The starting design is a 66-residue minibinder set against a bacterial short-chain dehydrogenase/reductase (SDR). All structures and binding outcomes here come from a model, and none has been measured.

Target sequence: MVGSIPTNTPEAAERMKINMRLEAGKIAPFTLALLSEQAKDITGQIFGVRNNEIYLFSQPRPIRTAHNSEGWTVESCVERAIPMLQGSFTPLQLSRDVFPWDPV

Starting binder sequence: SRPPRVTVYPIPFRDADGDERVALALVVERPDGRSNVVWSPDSHPAAYRPDAKAMFEEVIEAERNQ

The binder's third strand pairs, backbone to backbone, with the target's stretch from G44 to V49. The loop that follows touches the target's R50, F99 and M20. The binder's helix lies along the target's helical surface from K17 to L32, while its first two strands cover the target's T31, L34 and L35.

Each mutant is made from, and compared with, the best design so far, called the working design. Edited positions are always the binder's.

## Mutant 1: positions 39 and 40

W39 pairs through its backbone with the target's F47 and V49, and S40 only grazes the target's I27 and V49. Are W39→Y and S40→A good or bad for binding?

Prediction: Neither, so the starting design stays. Tyrosine keeps the pairing and adds contact with the target's F57, while alanine remains peripheral. Backbone hydrogen bonds can survive a change of side chain, which probably explains the tolerance.

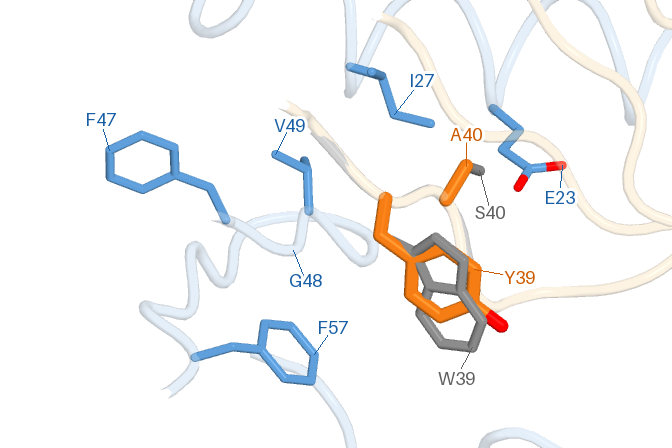
W39→Y and S40→A near the target's I27, F47, V49 and F57, with old side chains gray, new ones orange and target residues blue. Throughout, dashed lines are the polar contacts of just the one model drawn; the description keeps to bonds found in a majority of the models.

## Mutant 2: positions 30, 44 and 64

R30 hydrogen-bonds to the target's backbone at L34, L35 and S36. H44 touches the target's M20 and hydrogen-bonds to its E23, and R64 rests on its L32. Is binding tighter or looser after R30→K, H44→W and R64→M?

Prediction: Neither, really, and the edits are dropped. Lysine bonds instead to the target's backbone at A39, K40 and I42. Tryptophan spreads over the target's M16, N19, M20 and E23, and methionine stays on L32. Gains and losses may be cancelling.

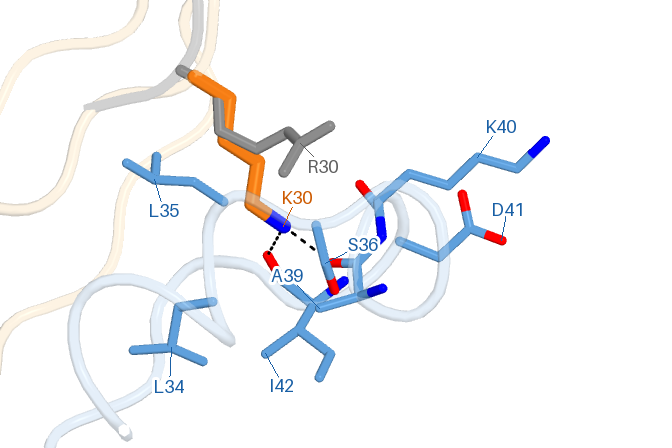
R30→K beside the target's L34, L35, S36, A39, K40 and I42.

## Mutant 3: positions 36 and 44

N36 hydrogen-bonds to the target's backbone at I42, G44 and Q45 and lies against its F47. H44 sits on the target's M20 and E23. How do N36→T and H44→P affect the thermodynamic favourability of binding?

Prediction: It falls sharply, and the model finds no reliable placement for the binder. Threonine lacks asparagine's amide, and proline may distort the loop, so either edit could be responsible.

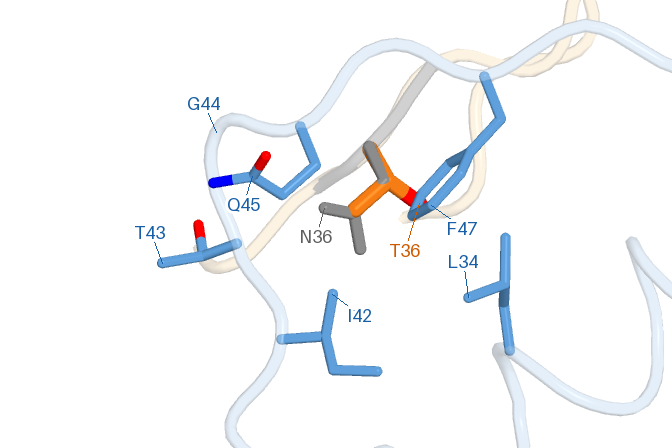
N36→T beside the target's I42, G44, Q45 and F47.

## Mutant 4: positions 6, 30 and 51

V6 touches the target's T31, R30 bonds to the target's backbone from L34 to S36, and D51 brushes its K17 and M20. True or false: with V6→L, R30→F and D51→P, the binder no longer binds as well as the working design?

Prediction: True, it binds far less well, and its position is uncertain. Phenylalanine cannot donate the hydrogen bonds that arginine or lysine can. That is a plausible cause, though a bulkier leucine or a proline in the helix may contribute.

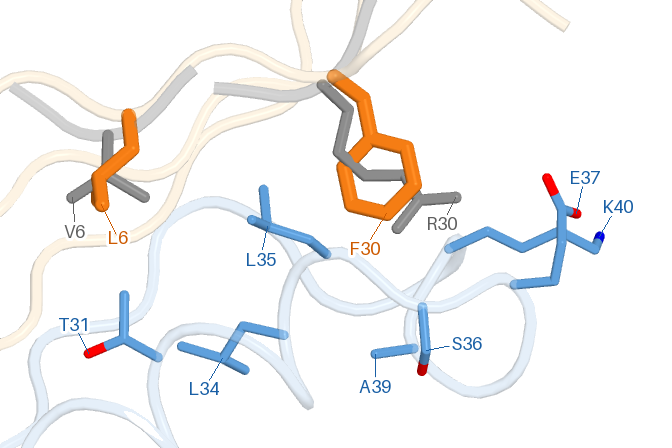
R30→F and V6→L near the target's T31, L34, L35 and S36.

## Mutant 5: positions 35, 36 and 59

S35 uses its backbone to bond with the target's T43 and G44, next to the hydrogen bonds of N36. V59 lies against the target's R21 and A24. Do S35→Y, N36→W and V59→D compromise binding?

Prediction: Yes, severely, leaving no trustworthy model of the complex. Large rings may crowd the strand junction, and aspartate brings charge to a spot where a nonpolar side chain sat.

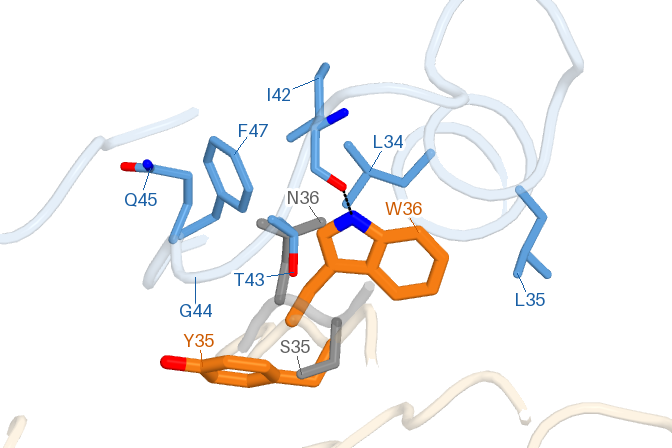
N36→W and S35→Y beside the target's I42, T43, G44 and Q45.

## Mutant 6: positions 36 and 58

N36 bonds to the target's backbone, and E58 forms a salt bridge with the target's R21. Are N36→Q and E58→M good or bad for binding?

Prediction: Very bad, with no convincing binding arrangement. Glutamine keeps the amide but holds it one carbon farther out, which may spoil the hydrogen-bond geometry. Methionine also cannot make the salt bridge, so the causes are mixed.

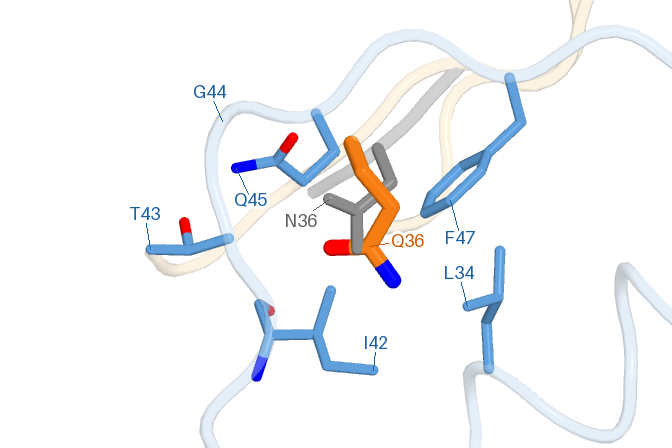
N36→Q beside the target's I42, G44, Q45 and F47.

## Mutant 7: positions 29 and 36

E29 only skims the target's L35, whereas N36 nestles among the target's I42, Q45 and F47. Is binding tighter or looser after E29→L and N36→W?

Prediction: Much looser, and again the binder cannot be placed reliably. Every replacement of N36 has accompanied this result. None was made alone, but the pattern suggests a site that needs a short amide.

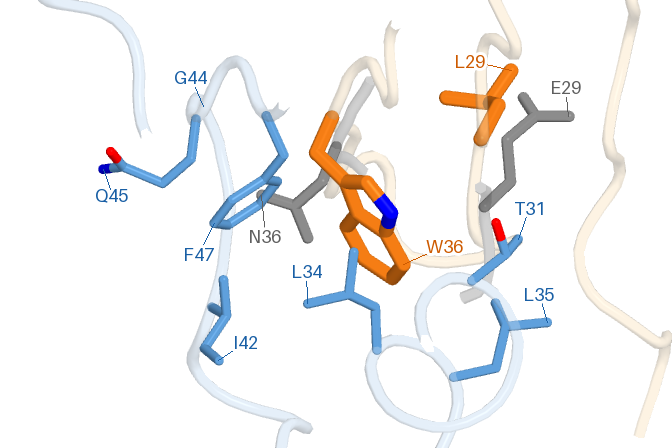
N36→W and E29→L near the target's L35, I42, G44 and Q45.

## Mutant 8: positions 19 and 48

D19 has no lasting contact with the target. Y48 hydrogen-bonds to the backbone of the target's T7 and covers its A13, M16 and M20. What do D19→W and Y48→S do to the thermodynamic favourability of binding?

Prediction: It is essentially unaffected, and neither edit is kept. Serine retains only the target's M20, and tryptophan just grazes its G3. The tyrosine may matter less than its reach suggests.

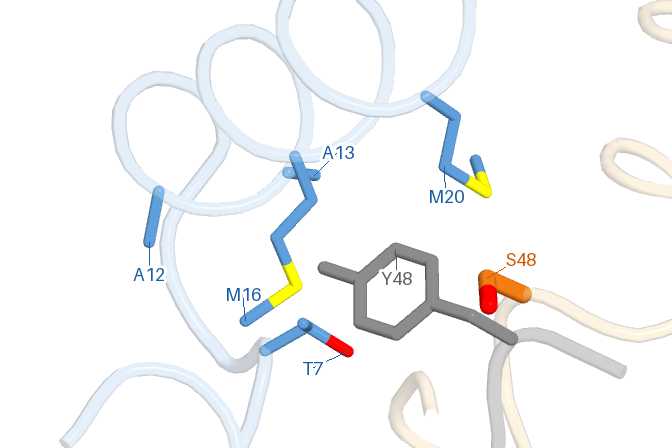
Y48→S near the target's T7, A13, M16 and M20.

## Mutant 9: positions 37, 41 and 63

V37 pairs with the backbone of the target's Q45 and F47. P41 touches the target's R50 and F99, and E63 its A28 and L32. True or false: V37→I, P41→L and E63→A leave the binder binding less well?

Prediction: False; it binds better, and this becomes the working design. Leucine reaches into a pocket lined by the target's G48, V49, R50, Y55, F57 and F99. Unlike proline it has a backbone NH, and it gains a backbone hydrogen bond with V49.

Isoleucine keeps the pairing, alanine makes little contact, and the binder's D42 loses its salt bridge to the target's R50. Leucine is the likeliest source of the gain, though it is not tested alone.

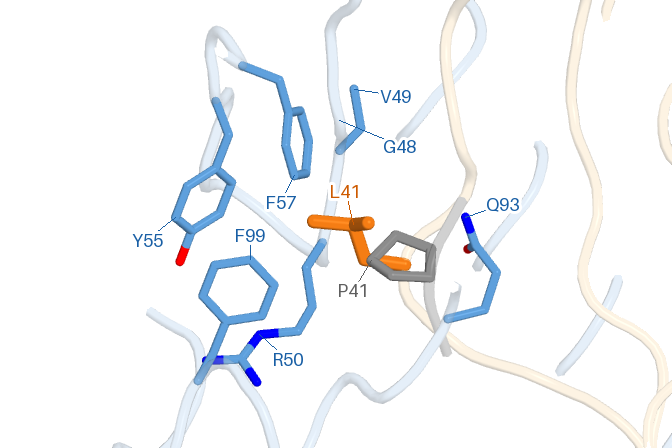
P41→L among the target's V49, R50, Y55, F57 and F99.

## Mutant 10: positions 39 and 45

W39 pairs with the target's F47 and V49, and P45 rests on its M16. Do W39→T and P45→L compromise binding?

Prediction: Yes, heavily. Threonine keeps the pairing and touches the target's F57, while the new leucine shifts to its M20 and E23. The binder's L41 loses side-chain contact with the target's V49 and R50. Removing a large ring or a rigid proline may unsettle the loop that positions L41.

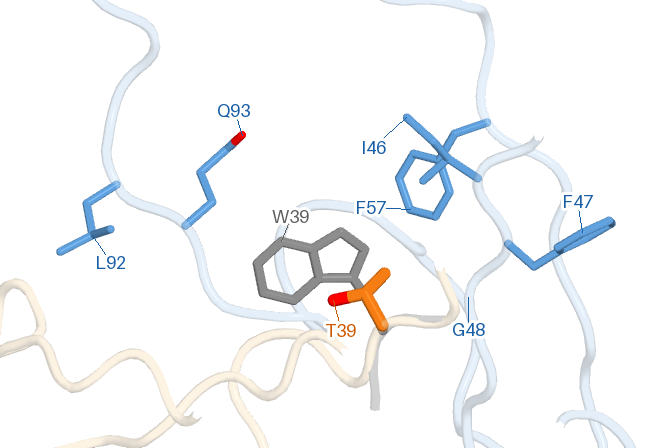
W39→T near the target's F47, G48 and F57.

## Mutant 11: positions 11 and 44

I11 makes no steady contact with the target. H44 touches the target's M20 and hydrogen-bonds to its E23. Are I11→V and H44→W good or bad for binding?

Prediction: Good, and both edits enter the working design. Valine stays off the interface. Tryptophan gives up the hydrogen bond but covers the target's M16, N19, M20 and E23, and the binder's D51 and A52 close onto M20. A broad ring plausibly suits these methionines, although it brought no net gain alongside the other edits of mutant 2.

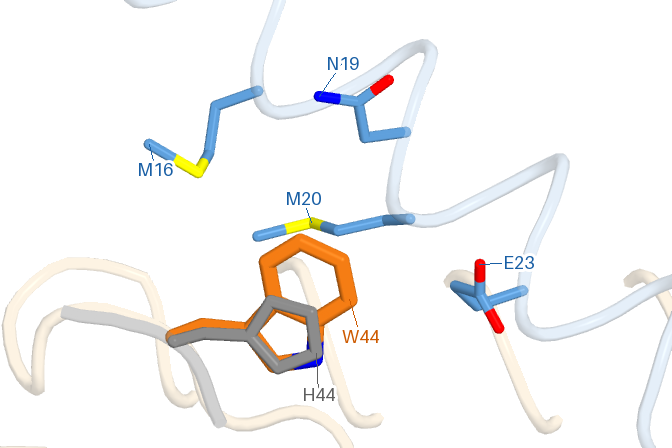
H44→W against the target's M16, N19, M20 and E23.

## Mutant 12: positions 37 and 41

I37 pairs with the target's Q45 and F47, and L41 fills the pocket by its Y55 and F57. Is binding tighter or looser after I37→L and L41→M?

Prediction: About the same, so the working design stands. Leucine keeps the pairing and touches the target's I46. Methionine retains the pocket contacts apart from F99, so a flexible nonpolar chain of similar size seems sufficient.

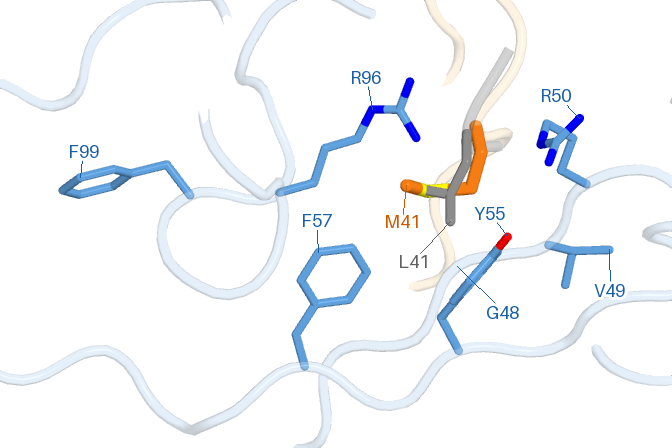
L41→M among the target's V49, R50, Y55, F57 and F99.

## Mutant 13: positions 41 and 60

L41 occupies its pocket and bonds to the backbone of the target's V49, while I60 touches the target's A28. How does the thermodynamic favourability of binding respond to L41→P and I60→A?

Prediction: It drops steeply. Proline loses that hydrogen bond and the target's G48, Y55 and F57, and alanine makes no lasting contact. This supports a role for L41, though the shortened side chain at 60 may share the blame.

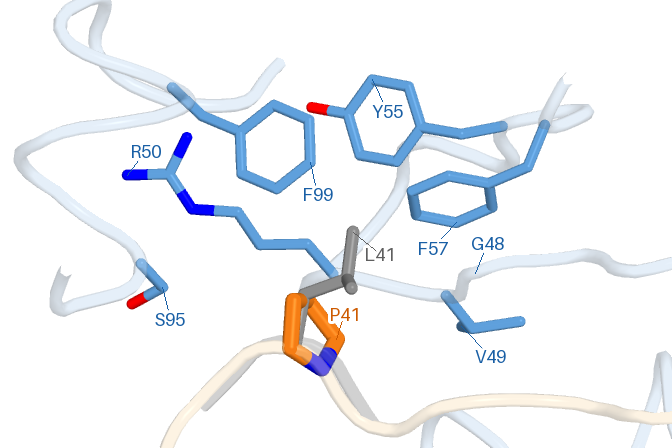
L41→P among the target's G48, V49, Y55 and F57.

## Mutant 14: positions 29 and 52

E29 lightly touches the target's L35, and A52 sits against its M20. True or false: with E29→K and A52→Y, binding falls short of the working design?

Prediction: True, it binds less well. Lysine remains marginal. Tyrosine still meets the target's M20, but the binder's Y48 and D51 lose it, suggesting that the ring displaces its neighbours.

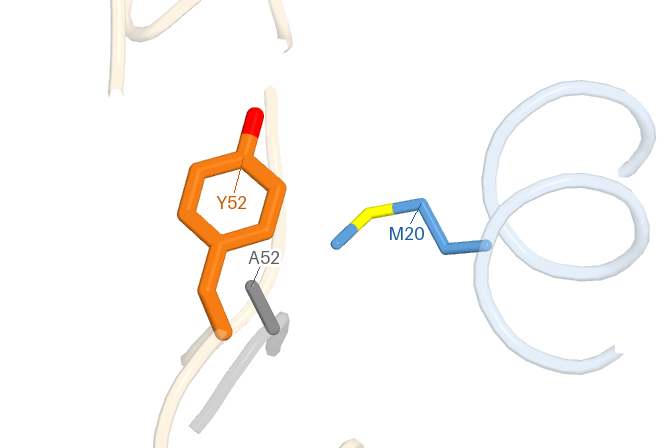
A52→Y beside the target's M20.

## Mutant 15: positions 41, 44 and 56

L41 reaches the target's F57, W44 spans its M16 to E23, and F56 touches its E23, A24 and I27. Do L41→V, W44→F and F56→I compromise binding?

Prediction: Yes, they do. Valine misses the target's F57, phenylalanine loses M16 and N19, and isoleucine keeps only A24. Each side chain shrinks, and the reduced coverage probably outweighs the salt bridges regained by the binder's R34 and D42.

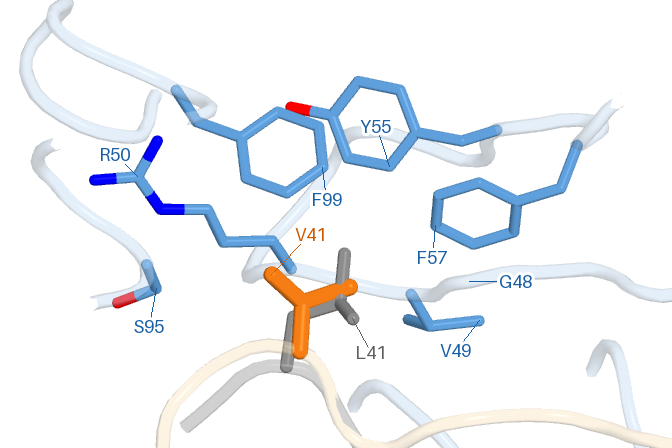
L41→V among the target's V49, Y55, F57 and F99.

## Mutant 16: positions 25 and 64

A25 has no steady contact with the target, and R64 lies on the target's L32. Are A25→K and R64→M good or bad for binding?

Prediction: Good, and the working design takes both. Lysine stays off the interface and methionine remains on L32, while the binder's V28 and I60 gain the target's T31. An uncharged side chain may suit that leucine better. However, mutant 2 carried R64→M without a net gain, and the contacts do not clearly explain this one.

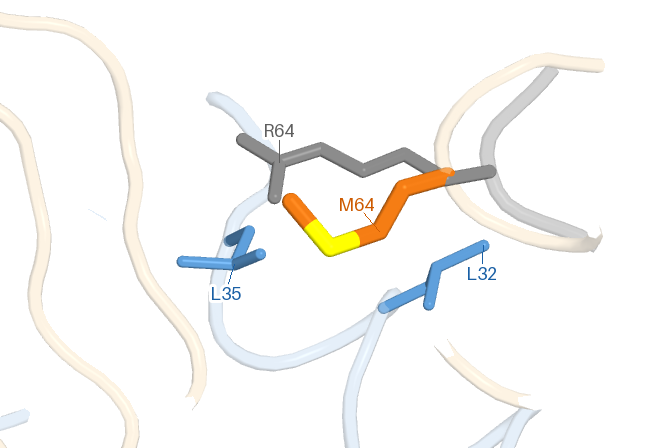
R64→M beside the target's L32 and L35.

## Mutant 17: positions 41 and 45

L41 sits against the target's G48, V49 and the nearby aromatic rings, and P45 touches the target's M16. Is binding tighter or looser after L41→F and P45→T?

Prediction: Looser. Phenylalanine keeps the backbone bond to the target's V49, but its side chain trades G48 and V49 for S95 and V98. Threonine has no lasting contact. The ring may fit the pocket poorly, or the loop may need its proline.

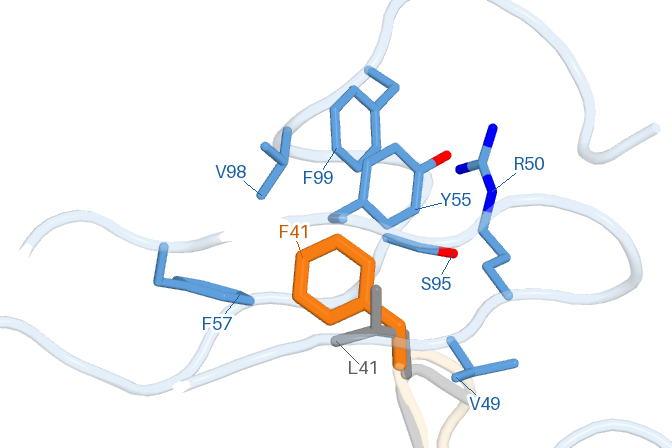
L41→F among the target's V49, Y55, F57, S95 and V98.

## Mutant 18: positions 38, 51 and 52

V38 rests on the target's I27, F30 and F47, while D51 and A52 touch its M20. How do V38→R, D51→L and A52→L change the thermodynamic favourability of binding?

Prediction: It goes down a long way. Arginine lies among the target's I27, F47 and V49, a nonpolar setting where charge is probably costly. Both leucines meet M20, and the binder's W44 loses the target's M16 and N19, so crowding may add to the loss.

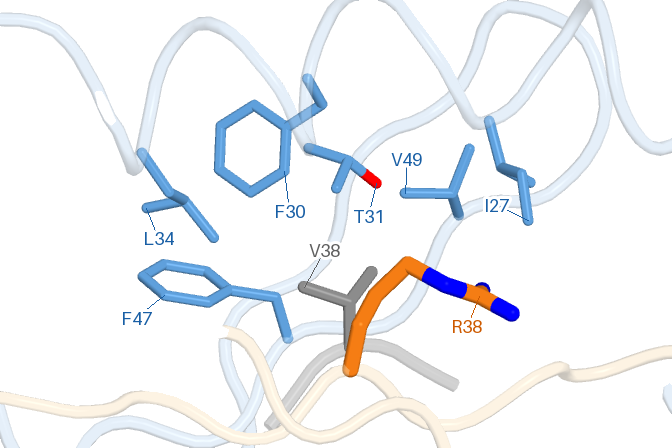
V38→R among the target's I27, F30, F47 and V49.

## Mutant 19: positions 29 and 41

E29 brushes the target's L35. L41 fills its pocket, with backbone bonds to the target's V49 and S95. True or false: with E29→H and L41→M, the binder no longer matches the working design?

Prediction: False; it binds about as well, and the working design is unchanged. Histidine remains peripheral. Methionine keeps the backbone bonds and exchanges the target's F99 for L94, again appearing to be a fair substitute for leucine.

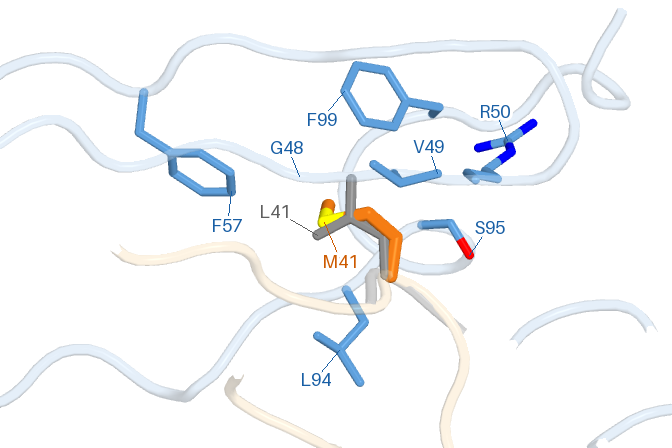
L41→M among the target's V49, F57, L94, S95 and F99.

## What this target wants

The best design overall is mutant 16, which carries I11→V, A25→K, V37→I, P41→L, H44→W, E63→A and R64→M. It is predicted to bind far better than the starting design, with a confidently modelled interface.

Final binder sequence: SRPPRVTVYPVPFRDADGDERVALKLVVERPDGRSNIVWSLDSWPAAYRPDAKAMFEEVIEAAMNQ

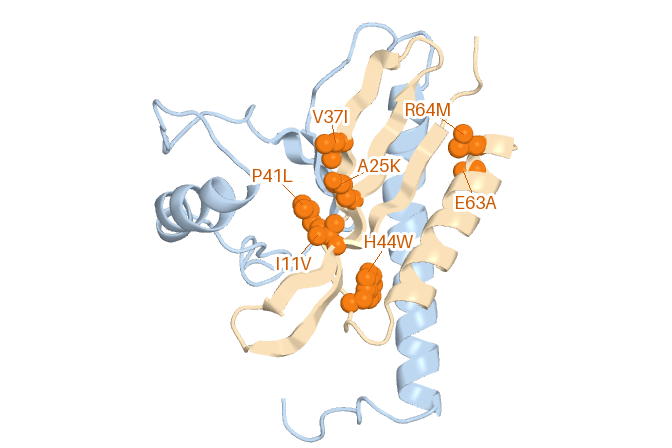
The final complex, with the target pale blue, the binder pale orange and side chains that differ from the start as orange spheres.

The predictions favor a binder strand paired with the target's G44 to V49. Along it, they favor asparagine at 36 to bond with the target's backbone, a compact nonpolar residue at 38 and an aromatic one at 39. Binder position 30 appears to need a long hydrogen-bond donor, arginine or lysine.

Beyond the strand, they favor leucine or methionine at binder position 41 for the pocket by the target's Y55 and F57, and tryptophan at 44 over the target's M16 and M20, with proline at 45. In the binder's helix, they favor a small residue at 52 and substantial nonpolar side chains at 56, 60 and perhaps 64.

The changes to avoid are replacing N36 or P45, putting charge at 38, adding bulk at 52, and using proline, valine or phenylalanine at 41. Each of these preferences is inferred from mutants that carry more than one edit.